Target, a phosphopantetheine-binding protein from Haliscomenobacter: MAKKSKWTAEDRIIELIAWELNIPSSRINPHTDLVDDLYLDSVDKDLLIAKLESQFGVFLNQEQAAKIDTVRDASYFLQQNAA

Starting design, a 64-residue minibinder: MTAKEHARNAFNRVYNSIEKNYERWAAEAAASGDGDAARSVDERYERNLARLFKFYREQLKKFQ

In silico complex, binder last:
Amino acid sequence: MAKKSKWTAEDRIIELIAWELNIPSSRINPHTDLVDDLYLDSVDKDLLIAKLESQFGVFLNQEQAAKIDTVRDASYFLQQNAA
Amino acid sequence: MTAKEHARNAFNRVYNSIEKNYERWAAEAAASGDGDAARSVDERYERNLARLFKFYREQLKKFQ
């Protein structure tokens, strides 16, 4: 197995979330649930997603945004629309 | 999409979510008959709008 780890959209999203919430990035991993694990209410989550969209220069529609529960979900949708 | 257009679209999306939450919470408070709950719902709504407007103003400052 020759794949190497590199800075990905997922890595950038983790750092951005840590910065926005003023928490250590070590508290965040791809399985982290934005609401349940970071104690965000639905508005906190919506605003966080909007800030991430701004950083990636993309806009998710309502259906896509509604599917984001974890960091990995955010990475998936933001990565797909940023490329 | 420009950053200005994104800010506008994000504002609308989040505003809709805030309105839907308020609608639901206000109905629950009304059904409970608890005036303190109704006041709490109104206060949360106002705070959520303030958070949204702060977000929007911050996005718009990127154009000045």

The site is a largely helical face of the target. It offers hydrophobic side chains (Val43, Leu47, Ala50 and the loop residue Phe59) alongside acidic ones (Asp41, Asp44, Asp46 and Glu53), and the binder meets it with two helices. All structures and binding effects described here are computed, not measured.

Every swap is made in the binder and judged against the reference, the best design up to that point.

## Round 1: positions 55 and 62

Q: What happens with glutamate in place of Phe55 and leucine in place of Lys62, both on the second helix?

A: The pair is predicted to be very damaging, and no reliable bound structure emerges. In the reference, Phe55 rests against the target's Leu47, Ala50 and Lys51, while Lys62 only grazes the target. Putting a charge on that largely nonpolar patch is the likelier problem, though the swaps are not tested separately. Both are dropped.

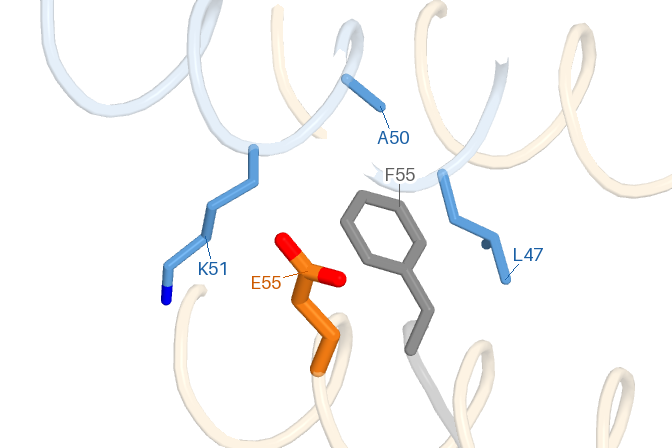
Glutamate in place of Phe55 near target Leu47, Ala50 and Lys51, with the old side chain gray, the new one orange and target residues blue. In every panel, a dashed line is a polar contact in that particular model; the text follows the consensus of the predictions, so the two can differ.

## Round 2: positions 10 and 13

Q: How does the first helix take phenylalanine in place of Ala10 and glutamine in place of Arg13?

A: This variant comes out behind in the prediction, with its placement uncertain. Arg13 forms a salt bridge with target Glu53, hydrogen-bonds to the backbone of target Leu60 and lies against target Gln62 and Ala65. Glutamine lacks its charge and reach. A ring replacing little Ala10, close to target Ala50, could also crowd the interface. Neither is kept.

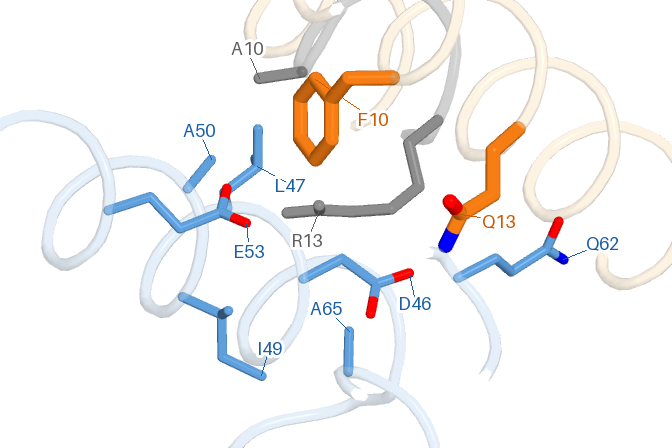
Phenylalanine in place of Ala10 and glutamine in place of Arg13, with target residues including Ala50, Glu53 and Gln62.

## Round 3: position 6

Q: What does glutamine in place of His6 do, early in the first helix?

A: It is predicted to strengthen binding, and it enters the reference. His6 touches the target's Glu53, Ser54 and Phe59 and hydrogen-bonds to the backbone of its Val58; Gln6 retains only the Phe59 contact. Elsewhere, binder Asn21 and Trp25 settle against target Val43 and Asp41, respectively. Perhaps a flexible side chain lets the whole helix seat better than a ring does.

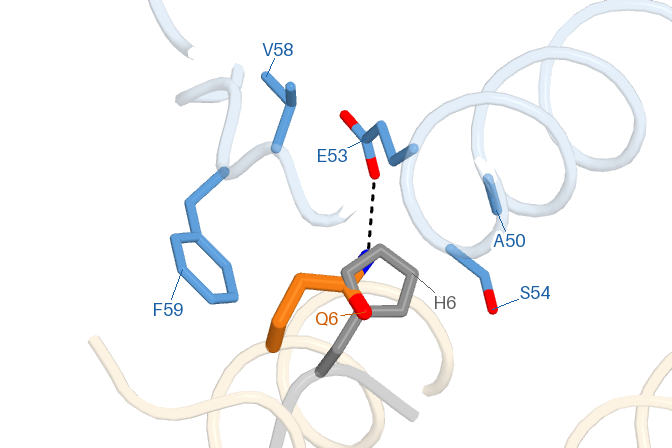
Glutamine in place of His6, with target Glu53, Ser54, Val58 and Phe59.

## Round 4: position 18

Q: What follows from threonine in place of Ile18, on the first helix?

A: The swap is predicted to be very harmful, leaving no dependable binding arrangement. Ile18 leans on target Val43, a natural hydrophobic pairing. Threonine is also branched, but shorter and polar, so this reference may rely on a contact that it cannot supply. Isoleucine stays.

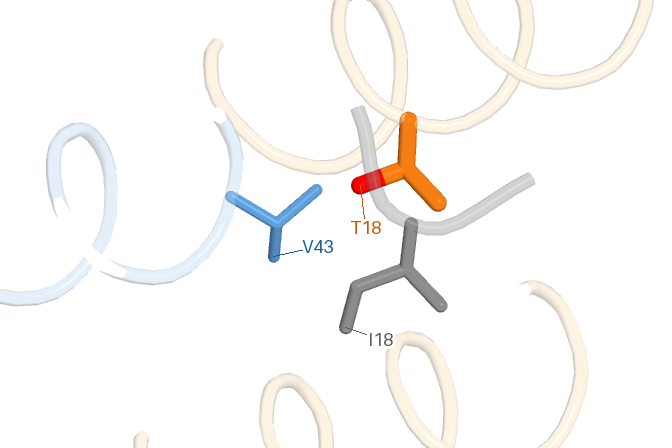
Threonine in place of Ile18, beside target Val43.

## Round 5: positions 10, 20 and 21

Q: What about threonine in place of Ala10, arginine in place of Lys20 and alanine in place of Asn21?

A: The prediction puts this design far ahead, and all three swaps are carried forward. Thr10 sits against target Ala50, which alanine only brushed. Arg20 skims target Gln62, and Ala21 has less contact with target Val43 than asparagine had. Binder Arg24 gains a hydrogen bond to target Ser42, while binder Met1 and Val14 lose their hold on target Phe59 and Leu47. A snugger first helix is plausible, but no single swap can be credited.

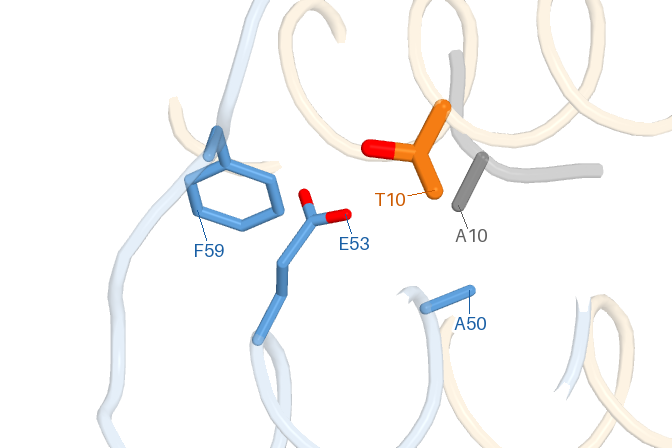
Threonine in place of Ala10, with target Ala50, Glu53 and Phe59.

## Round 6: positions 7, 25 and 55

Q: How does the design fare with phenylalanine in place of Ala7, asparagine in place of Trp25 and valine in place of Phe55?

A: Together they are predicted to weaken binding. Phe7 makes fuller contact with target Phe59, but Asn25 gives up tryptophan's contact with target Asp41. Val55 still meets the target's Ala50 and Lys51 but falls short of its Leu47 and Ser54. Contacts along the first helix also shift. Losing two large aromatics may outweigh adding one, and the set is discarded.

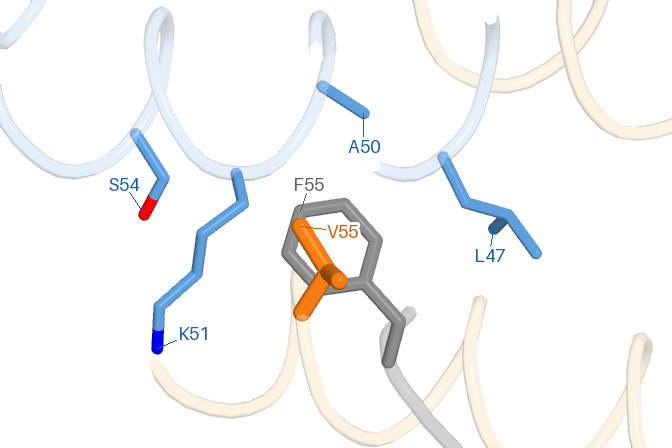
Valine in place of Phe55, with target Leu47, Ala50, Lys51 and Ser54.

## Round 7: positions 13 and 14

Q: What is the effect of tyrosine in place of Arg13 and alanine in place of Val14?

A: It is predicted to be severely damaging, and the binder finds no convincing position on the target. Tyrosine cannot reproduce the salt bridge to target Glu53. Val14 has only light contact with target Asp46, Leu47 and Ala50, so losing arginine is the stronger suspect, although unproven. The reference stands.

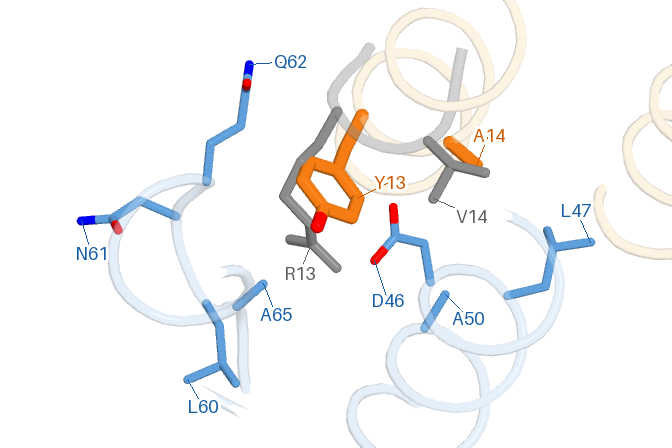
Tyrosine in place of Arg13 and alanine in place of Val14, with target residues including Asp46, Leu47, Leu60 and Gln62.

## Round 8: position 6

Q: Does glutamate in place of Gln6 make a difference?

A: It is predicted to be tolerated, with essentially no change. Both side chains lie against target Phe59 and have nearly the same shape, suggesting that fit matters more than charge here. With nothing gained, Gln6 remains.

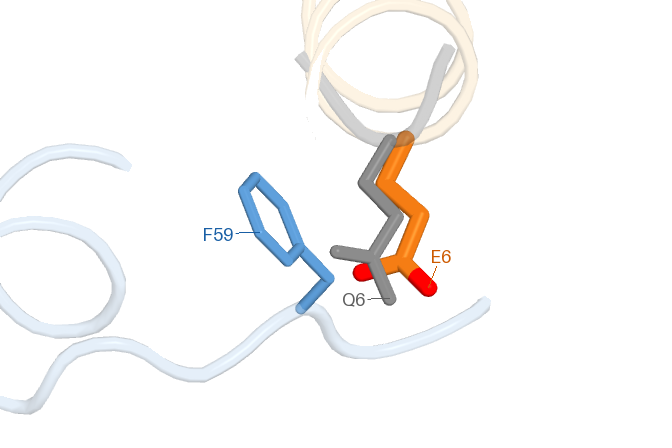
Glutamate in place of Gln6, beside target Phe59.

## Round 9: position 6

Q: And tyrosine in place of Gln6?

A: Tyrosine is predicted to be harmful and is not adopted. It too touches target Phe59, so the contacts alone do not explain the drop. Since histidine also trails glutamine, this position seems to prefer a slim, flexible chain to a ring.

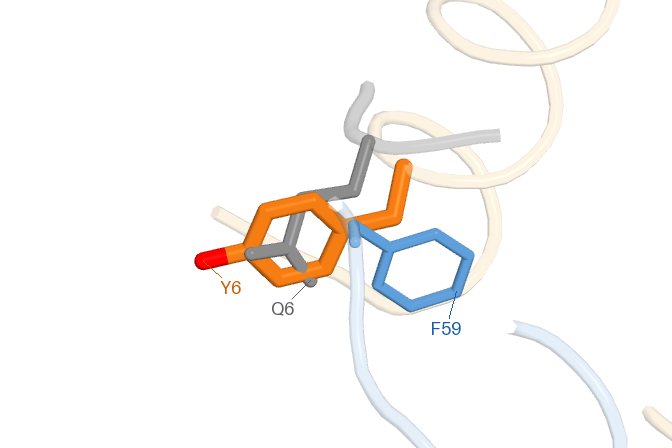
Tyrosine in place of Gln6, beside target Phe59.

## Round 10: positions 13, 44 and 62

Q: What comes of isoleucine in place of Arg13, asparagine in place of Arg44 and tyrosine in place of Lys62?

A: The trio falls far behind in the prediction. Ile13 touches target Phe59 and Gln62 but forfeits the Glu53 salt bridge and the Leu60 backbone bond. Asn44 loses a salt bridge to target Asp41. Tyr62 loses lysine's hydrogen bond to target Ser54, and binder Gln59 lets go of that serine too. Stripping positive charges from a binder facing an acidic site probably costs dearly, though the blame cannot be divided. None is retained.

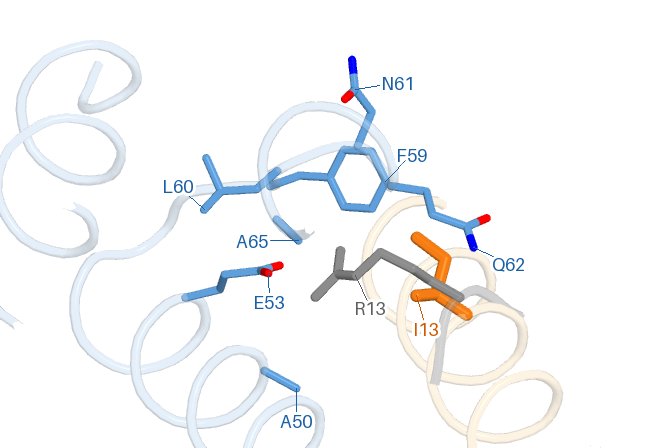
Isoleucine in place of Arg13, with target residues including Glu53, Phe59, Leu60 and Gln62.

## Round 11: position 51

Q: How does lysine in place of Arg51, on the second helix, compare?

A: Lysine is predicted to weaken binding, so arginine stays. Each forms a salt bridge with target Asp44 and lies along target Leu47, leaving no obvious cause in the contacts. Arginine's broad, flat guanidinium group may engage the carboxylate and cover the surface better than lysine's compact amine.

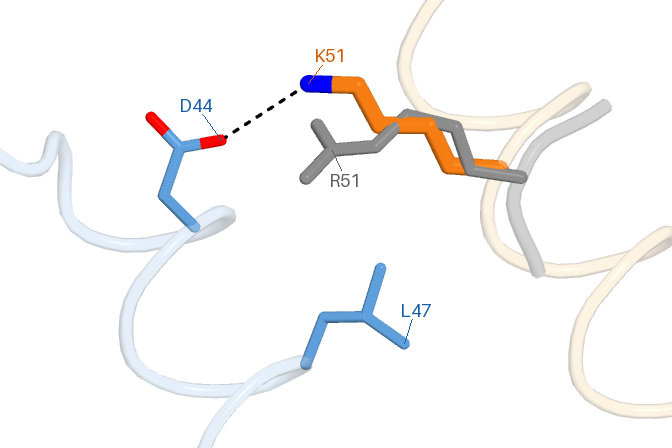
Lysine in place of Arg51, with target Asp44 and Leu47.

## Round 12: positions 9 and 17

Q: What do leucine in place of Asn9 and threonine in place of Ser17 bring to the first helix?

A: They are predicted to be advantageous, and both join the reference. Leu9 reaches target Phe59, where asparagine had no lasting contact. Thr17 preserves serine's hydrogen bond to target Asp46 and, with its extra methyl group, also meets target Val43. Binder Gln6 and Thr10 gain hydrogen bonds to the target's Gly57 backbone and Glu53, respectively, while binder Phe55 slips off target Leu47. Either swap could help by adding nonpolar contact without sacrificing a polar one.

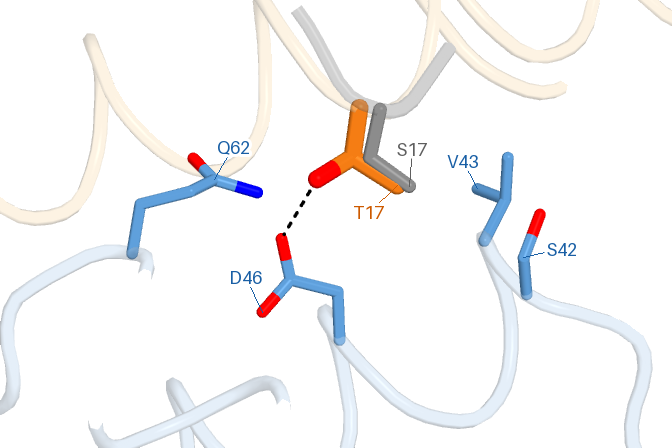
Threonine in place of Ser17, with target Ser42, Val43, Asp46 and Gln62.

## Round 13: positions 4, 34 and 61

Q: What changes with glutamate in place of Lys4, serine in place of Asp34 and glutamate in place of Lys61?

A: The set is predicted to be harmless but no improvement, and is left out. These positions, on the first helix, the loop and the second helix, have no stable contact with the target before or after. Binder Gln6 loses its bond to the target's Gly57 backbone at no evident cost.

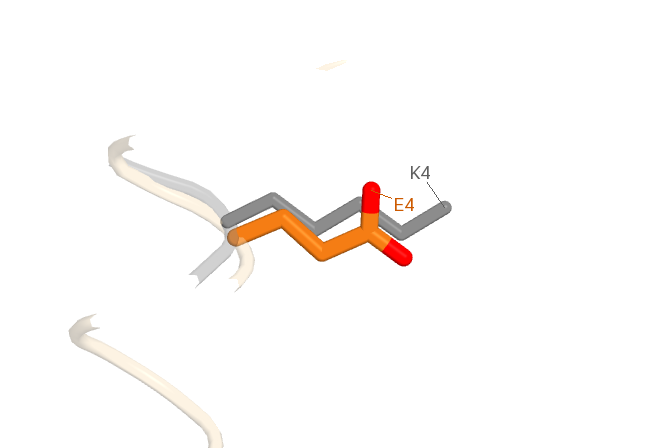
Glutamate in place of Lys4, with no target residue near enough to show.

## Round 14: positions 18, 34 and 59

Q: Where do threonine in place of Ile18, serine in place of Asp34 and glutamate in place of Gln59 leave the design?

A: It comes out about level in the prediction, and the reference is unchanged. Thr18 only grazes target Val43, Ser34 stays clear of the target, and Glu59 keeps the hydrogen bond to target Ser54. Binder Phe55 regains target Leu47, while Gln6 loses its backbone bond. Compare round 4, where Thr18 is predicted to be very harmful. Contacts acquired since, such as Thr17 on target Val43, may now compensate, or the accompanying swaps may.

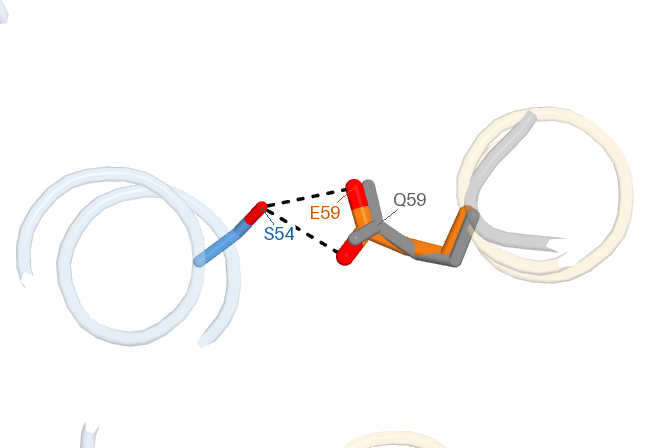
Glutamate in place of Gln59, beside target Ser54.

## Round 15: position 51

Q: What does tryptophan in place of Arg51 do?

A: It is predicted to weaken binding greatly and is set aside. The salt bridge to target Asp44 disappears, and the bulky indole makes only glancing contact with target Leu47. Taken with the lysine result, this suggests that the position needs both arginine's charge and its shape.

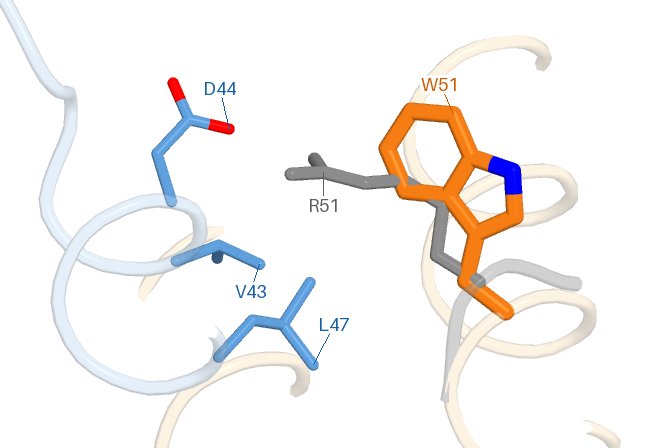
Tryptophan in place of Arg51, with target Val43, Asp44 and Leu47.

## Round 16: position 59

Q: How does glutamate in place of Gln59 fare alone?

A: The swap is predicted to be neutral, and Gln59 stays. Either side chain can accept a hydrogen bond from the hydroxyl of target Ser54, which probably explains why the two are interchangeable.

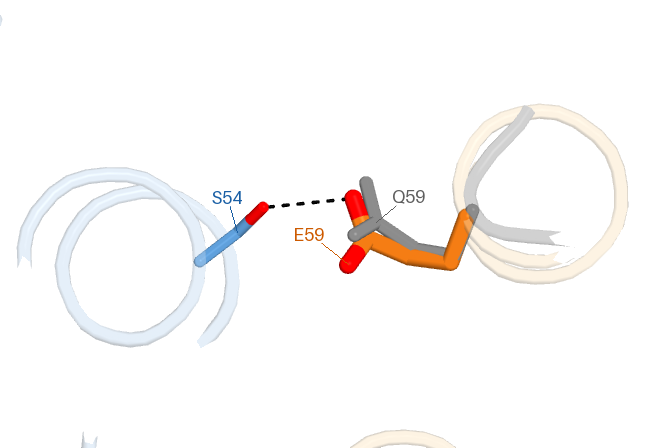
Glutamate in place of Gln59, with target Ser54.

## Round 17: position 4

Q: What about glutamate in place of Lys4 by itself?

A: This charge reversal is predicted to be tolerated, without benefit, and is not carried forward. Neither residue engages the target steadily. The bond from binder Gln6 to the target's Gly57 backbone again vanishes, so it appears dispensable.

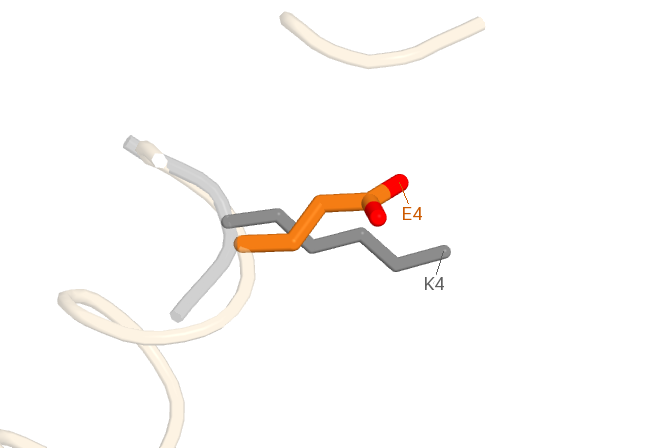
Glutamate in place of Lys4, too far from the target for any of its residues to appear.

## Round 18: positions 18 and 52

Q: What results from phenylalanine in place of both Ile18 and Leu52?

A: The pair is predicted to be strongly damaging and is dropped. Phe18 still contacts target Val43, and Phe52, like leucine, merely brushes target Leu47. However, binder Thr17 loses its contact with that valine. The larger rings may disturb how the helices sit, but neither is isolated as the cause.

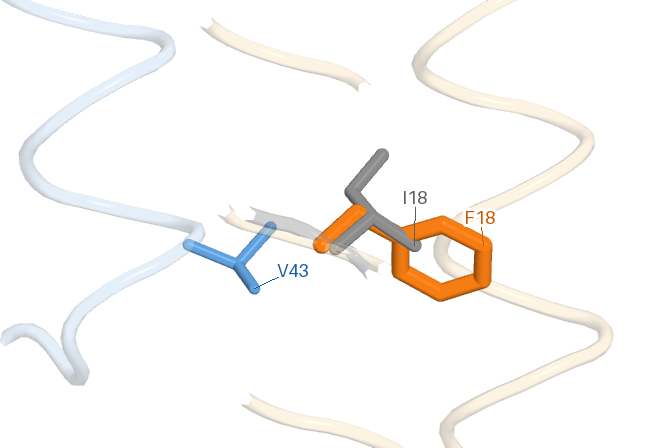
Phenylalanine in place of Ile18, beside target Val43.

## What the target wants

The best design is the reference from round 12: MTAKEQARLTFNRVYNTIERAYERWAAEAAASGDGDAARSVDERYERNLARLFKFYREQLKKFQ

It carries Gln6, Leu9, Thr10, Thr17, Arg20 and Ala21, and comes out far ahead of the start in the prediction, with a confidently modelled interface.

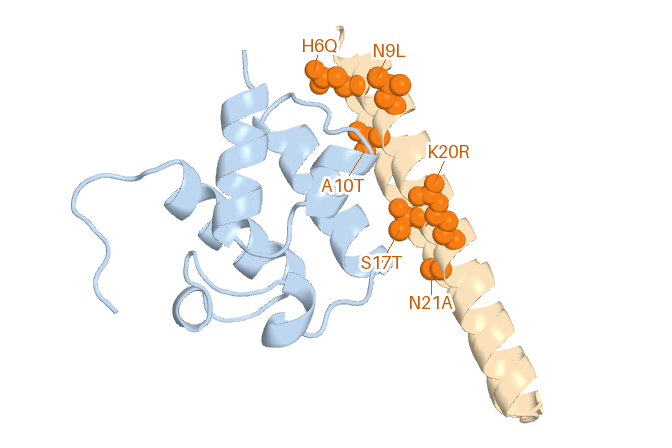
The whole final complex, with the target pale blue, the binder pale orange and side chains that differ from the start as orange spheres.

The predictions favor arginines facing the target's acids: binder Arg13 at Asp46 and Glu53, Arg44 at Asp41, and Arg51 at Asp44. The evidence is cleanest for Arg51, which even lysine fails to match. Every variant lacking Arg13 also falls behind, though always with other swaps present.

They also favor well-fitted nonpolar contact: binder Leu9 on target Phe59, Ile18 on target Val43, and Phe55 on target Ala50 and Lys51. Threonines at binder positions 10 and 17 combine such contact with hydrogen bonds to target Glu53 and Asp46. Glutamine or glutamate suits binder positions 6 and 59, while positions 4, 34 and 61 appear permissive.

The predictions argue against a ring at binder position 6 and against replacing the interface arginines. Less certainly, since these swaps come in combinations, they disfavor shrinking Trp25 or Phe55, placing a charge at 55, and adding aromatic bulk at 10, 18 or 52.